A binder to this site on the bacterial large ribosomal subunit protein bL17 faced a chemically mixed surface: strands bearing leucines and threonines, exposed backbone groups, and charged side chains of both signs. Covering the nonpolar parts meant also displacing water from their polar neighbors.

Target sequence: MGGYRKLGVKSGHRQALLRNLVTSLFREGRITTTAPRAKELRSLADRLVTLAKRGDLTARRQALRYIYDEEVVRKLFNQIAPRYADRAGGYTRILRLEHRRGDAAELVLVELV

Starting minibinder, 75 residues: QELSEEEEEELAKEVIKELKKVIEEEKDPEDLKIKVANIMVRVKDKKVARILLKFLRKNLDSPSFIQYLYKLNFQ

Predicted complex (target, then binder):
């Protein structure tokens, strides 16, 4: 039995989770998740908006690696990215609708600005 | 576009069906809350949201989560 090898390969489950979260964010404009997941989602979402602002075919192909839903990619490129043409970064915000401490189930709302 | 009172009740019934499935099937309390919240994110009509929150208050024993959902749908 071959042992697991290093090199920082992401888990398939974690990648699929992030993919679903970012797809839902762009589809709905906002999504609830946990605070740690929200931070990862913000990073990915901001990168995808920046990518979509380029608008070329290469950018669209790159976005499709993360977002399998073509309708959502179309929305990202045609509706979402143009909203941010004069903004450099910071396309999402994380809202804490509750202020519980030590709560492992702290929920936050992530939304497009 | 305004929904009629009949359309509001029909939409609420459809969403309640989805909510009931999540409540019955999801065993992890954290995942339950996340799934319910993300159904409620899609509800744009405030009258429908009120109907759904009434249902959820009766079917979930979590006042703090219900408060979260009120902020989600009415702020």
């Amino acid at each position: 039995m071959g042992g697991y090898r290093k090199l920082g390969v992401k888990s398939g489950h974690r990648q699929a989770l992030l993919r679903n979260l970012v797809t839902s964010l762009f589809r709905e404009g906002r999504i609830t998740t946990t605070a740690p997941r929200a931070k990862e989602l913000r990073s990915l979402a901001d990168r995808l908006v920046t990518l979509a602002k380029r608008g070329d075919l290469t950018a669209r192909r790159q976005a499709l690696r993360y977002i399998y839903d073509e309708e959502v990619v179309r929305k990202l490129f045609n509706q979402i990215a143009p909203r941010y043409a004069d903004r450099a970064g910071g396309y999402t915000r994380i809202l804490r609708l509750e202020h519980r401490r030590g709560d492992a189930a702290e929920l936050v709302l992530v939304e497009l600005v | 576009q305004e929904l009629s009172e009949e359309e509001e009740e029909e939409l609420a019934k459809e969403v309640i069906k989805e909510l009931k499935k999540v409540i019955e099937e999801e065993k992890d309390p954290e995942d339950l809350k996340i799934k319910v919240a993300n159904i409620m994110v899609r509800v744009k009509d405030k009258k429908v949201a009120r109907i759904l929150l009434k249902f959820l208050r009766k079917n979930l024993d979590s006042p703090s989560f219900i408060q979260y959902l009120y902020k989600l749908n009415f702020q």

Every structure and binding outcome described here was computed, not measured. The starting design met the target through helices 2 and 4. Each candidate carried mutations in the best binder so far, called the template.

The first candidate carried Glu30Trp + Asn38Ser in helix 2. Glu30 had rested against target Thr34 and Ala105, while Asn38 had contacted target Ile31 and Thr32, hydrogen-bonding to the latter's backbone. Predicted affinity declined sharply from the template, and no reliable binding arrangement emerged. Serine may have been too short for the hydrogen bond, or tryptophan too bulky; the effects were not separated.

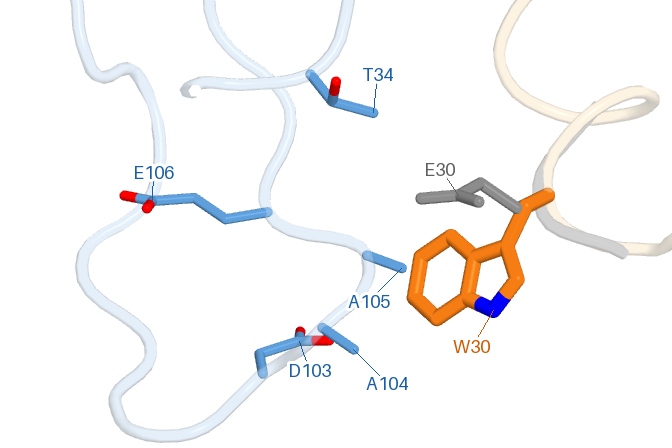
Glu30Trp overlaid on the template's pose near target Thr34, Ala105 and Glu106, with the old side chain gray, the new one orange and target residues blue. Each close-up shows one of several predicted models, with close polar atoms joined by dashes; the text goes by what most predictions agree on, which may be fewer bonds.

Arg42Tyr replaced a helix 2 arginine lying against target Glu28. Judged against the template, it conferred greatly diminished predicted binding. The complex could not be modelled with confidence, possibly because a neutral ring no longer complemented the acidic glutamate.

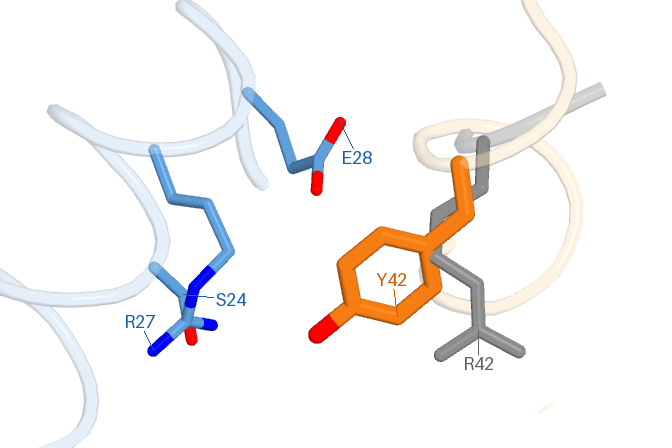
Arg42Tyr with target Ser24, Arg27 and Glu28.

In Asp31Glu + Lys71Arg, the helix 2 aspartate had lacked a steady contact, while the helix 4 lysine had touched target Leu97 and hydrogen-bonded to its backbone. Computed binding increased, and this candidate became the template. Glu31 formed a salt bridge with target Arg37, probably through its longer reach. Arg71 kept the lysine's contacts, and binder Tyr68 gained a hydrogen bond to the backbone of target Val108. This comparison alone credited neither mutation individually.

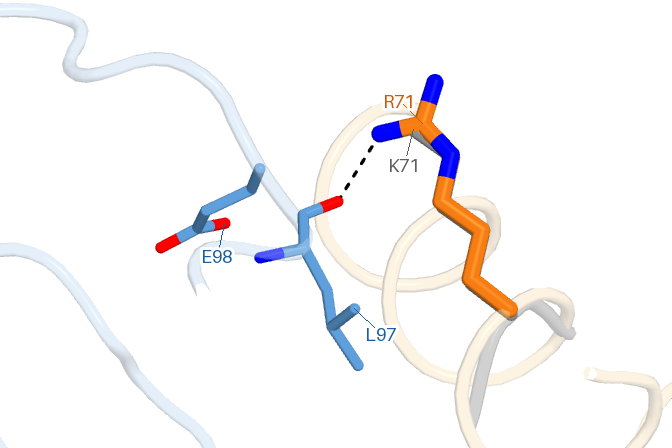
Lys71Arg with target Leu97 and Glu98.

Ala37Met enlarged a helix 2 side chain that sat against target Thr32. Carrying it, the binder was expected to attach far less firmly. No dependable placement was found, suggesting that the helix lay too close to the strand to admit methionine.

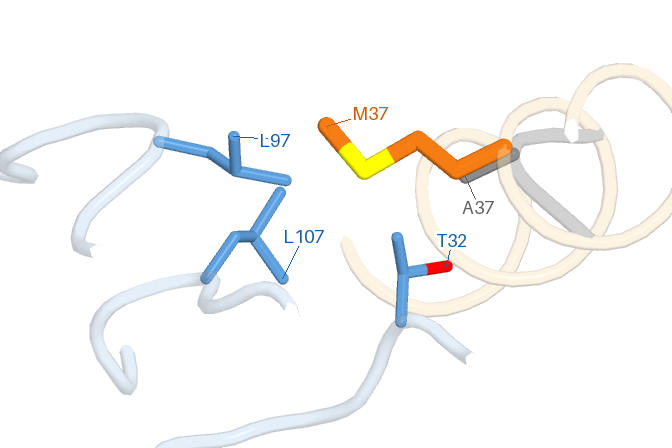
Ala37Met with target Thr32, Leu97 and Leu107.

Ile34Tyr + Tyr68Leu altered helices 2 and 4. Ile34 had touched target Leu107. Tyr68 had contacted target Thr32, Leu97, Glu98 and Leu107, hydrogen-bonding to Thr32 and the Val108 backbone. The pair yielded a binder predicted to grip much more weakly, with no well-defined complex. Leucine could not supply tyrosine's hydrogen bonds, although crowding at position 34 may also have contributed.

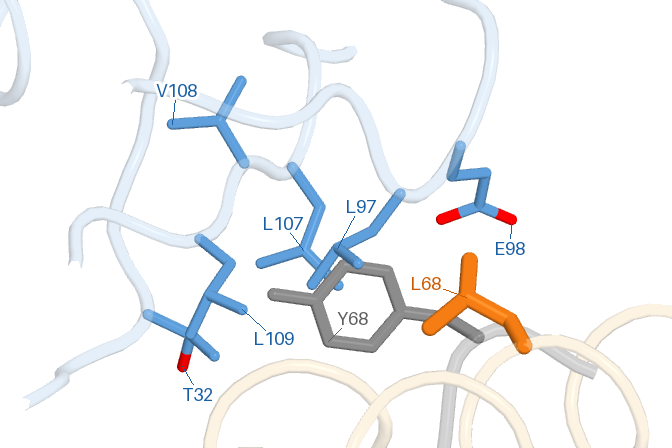
Tyr68Leu with target Thr32, Leu97, Leu107 and Val108.

Ser64Gly removed a helix 4 side chain that only grazed target Glu98. Predicted affinity improved, and the mutation was kept. The Gly64 backbone hydrogen-bonded to target Asp103, whose own backbone gained a hydrogen bond from binder Lys33. Glycine plausibly let this target loop approach more closely, although binder Glu30 now also lay against the like-charged target Glu106.

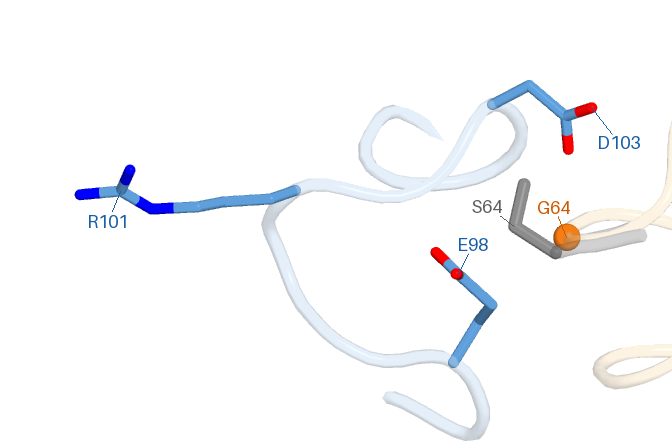
Ser64Gly with target Glu98, Arg101 and Asp103.

Ser4Asn changed a loop residue with no persistent target contact. Relative to the template, it conferred essentially no change in modelled binding and was not kept. Asparagine likewise found no partner, consistent with a position outside the interface.

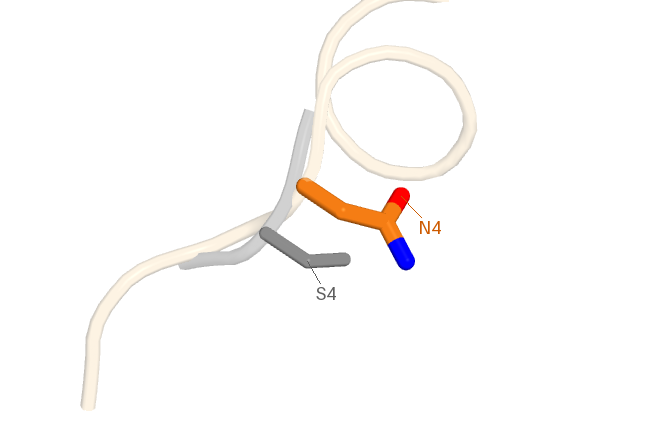
Ser4Asn, with no target residue near enough to draw.

Val41Ile extended a helix 2 side chain touching target Glu28 and Arg30. The computed change in binding was an increase, and Ile41 entered the template. It preserved both contacts and added target Ile31, while binder Tyr68 lost contact with target Glu98. The extra carbon probably filled spare room along the strand.

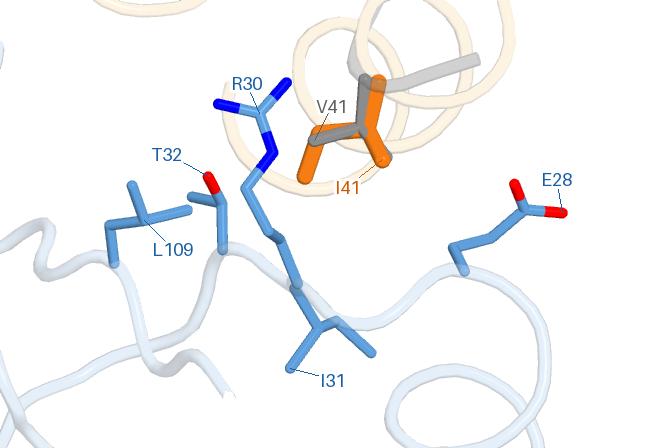
Val41Ile with target Glu28, Arg30 and Ile31.

Tyr68Trp exchanged the helix 4 ring that lay against target Thr32, Leu97 and Leu107 and hydrogen-bonded to Thr32 and the Val108 backbone. With tryptophan, the binder was predicted to attach far less firmly, and its position became uncertain. The larger indole, lacking a hydroxyl, presumably matched neither the space nor the polar partners.

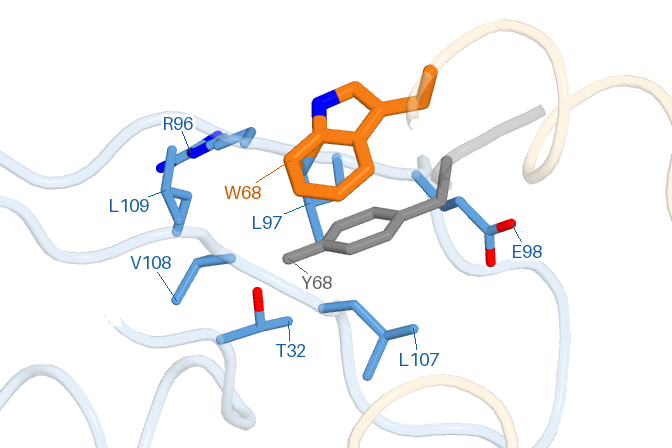
Tyr68Trp with target Thr32, Leu97, Leu107 and Val108.

Gly64Asn added a side chain where the helix 4 backbone hydrogen-bonded to target Asp103. It yielded a binder expected to grip less firmly than the template. Asn64 merely brushed Asp103, and binder Phe65 lost contact with target Ala104. Together with the serine comparison, this suggested that side chains here obstructed the loop.

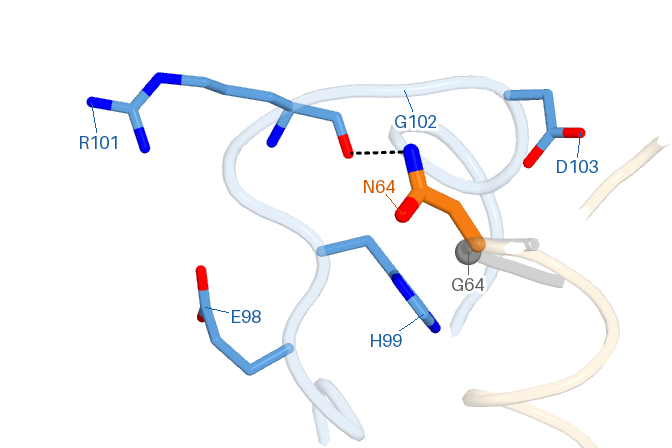
Gly64Asn with target Arg101, Gly102 and Asp103.

Glu31Asp shortened the helix 2 residue paired with target Arg37. Predicted affinity declined from the template. Aspartate scarcely reached the arginine, and the salt bridge disappeared. This reversion isolated a contribution from Glu31, attributable most likely to length because the charge was unchanged.

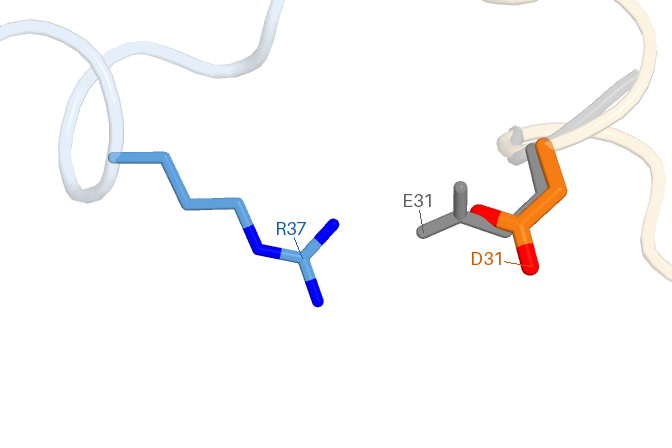
Glu31Asp with target Arg37.

Arg71Leu + Leu72Val changed two helix 4 residues touching target Leu97. Arg71 had hydrogen-bonded to that residue's backbone, while Leu72 had also contacted target Leu109 and hydrogen-bonded through its own backbone to target Arg30. Against the template, the pair conferred no appreciable change in predicted binding and was not adopted. Leu71 still touched Leu97, without the hydrogen bond; Val72 kept only the Arg30 and Leu109 interactions; and binder Phe65 lost target Ala104. Nonpolar packing by Leu71 may have compensated, but the contacts did not establish this.

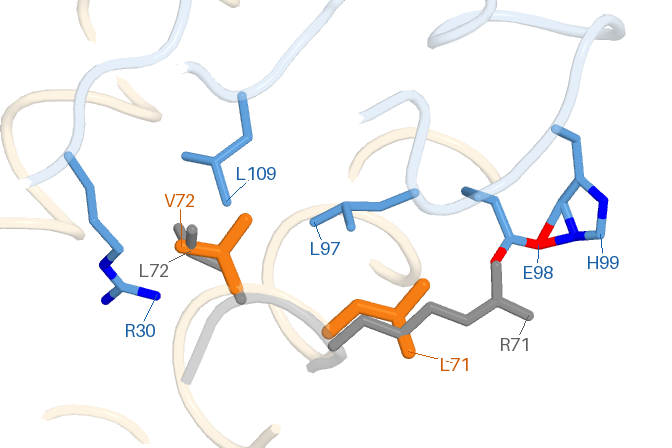
Arg71Leu + Leu72Val with target Arg30, Leu97 and Leu109.

Arg71Glu reversed the charge of the residue that lay on target Leu97 and bonded to its backbone. Computed binding decreased. Glu71 only skimmed target Leu97, Glu98 and His99, and binder Tyr68 lost its hydrogen bond to target Val108. Since leucine had been tolerated in the preceding pair, repulsion from Glu98 or poorer packing seemed likelier causes than loss of the arginine's hydrogen bond alone.

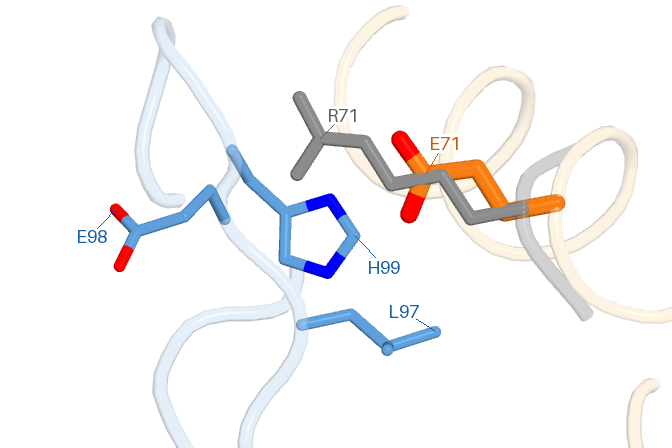
Arg71Glu with target Leu97, Glu98 and His99.

Glu30Pro replaced the helix 2 glutamate that touched target Thr34 and sat near the like charge of target Glu106. Carrying proline, the binder was expected to attach much less firmly. Pro30 made only marginal contact with target Ala104 and Leu107. Binder Lys33 gained contact with Leu107, but Lys33, Gly64 and Phe65 all lost their hydrogen bonds to target Asp103. Proline's constrained backbone may have shifted the helix, outweighing any relief of repulsion.

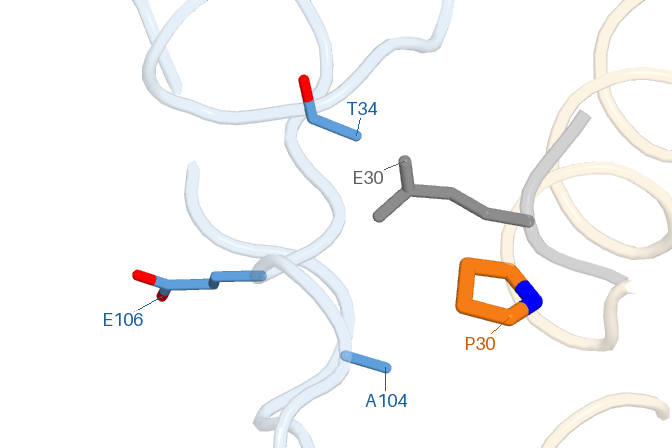
Glu30Pro with target Thr34, Ala104 and Glu106.

Leu72Phe introduced a ring where helix 4 met target Leu97 and Leu109 and hydrogen-bonded to target Arg30. It yielded a binder with a far weaker predicted grip and no trustworthy docked structure. Given the tolerance of valine alongside Leu71, excess bulk was the likely cause.

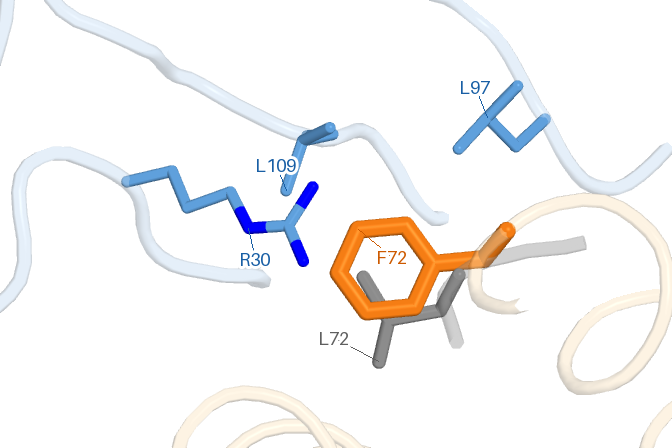
Leu72Phe with target Arg30, Leu97 and Leu109.

Pro63Ser changed a helix 4 residue in glancing contact with target Asp103. Predicted affinity showed no real departure from the template, which was retained. Ser63 remained peripheral, and binder Ser62 gained a hydrogen bond to Asp103, perhaps offset by greater backbone flexibility.

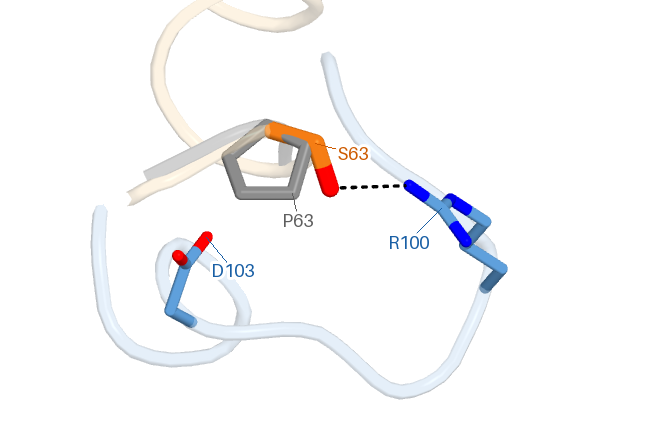
Pro63Ser with target Arg100 and Asp103.

The best design overall carried Asp31Glu + Val41Ile + Ser64Gly + Lys71Arg. Its interface was modelled confidently, and its predicted binding far exceeded that of the starting design.

Final sequence: QELSEEEEEELAKEVIKELKKVIEEEKDPEELKIKVANIMIRVKDKKVARILLKFLRKNLDSPGFIQYLYRLNFQ

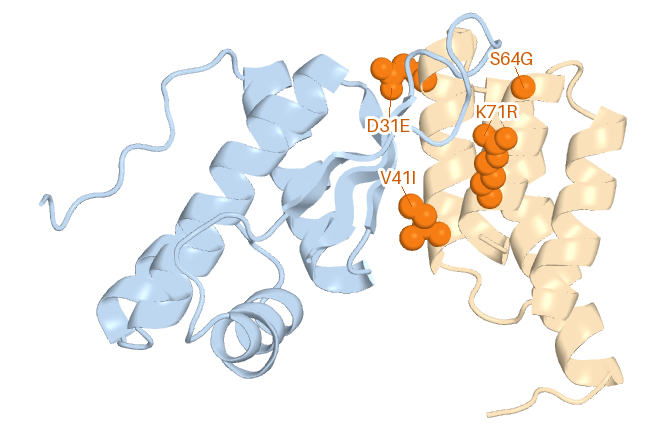
The final complex, with the target pale blue, the binder pale orange and side chains differing from the start as orange spheres.

On binder helix 2, the predictions favored a glutamate at 31 long enough to reach target Arg37, a small alanine at 37 against target Thr32, isoleucine at 41, and arginine at 42 beside target Glu28, which also paired with binder Lys44. Binder Ile34 and Asn38 supplied packing and a hydrogen bond, respectively, though neither was tested alone.

On helix 4, they favored glycine at 64 beside target Asp103, tyrosine at 68 for both its ring and its hydroxyl, and an aliphatic residue at 72. Position 71 accepted basic or, in one paired change, nonpolar side chains against target Leu97. The predictions argued against added bulk at 37, 64, 68 and 72, an acidic residue at 71, tyrosine at 42 and proline at 30.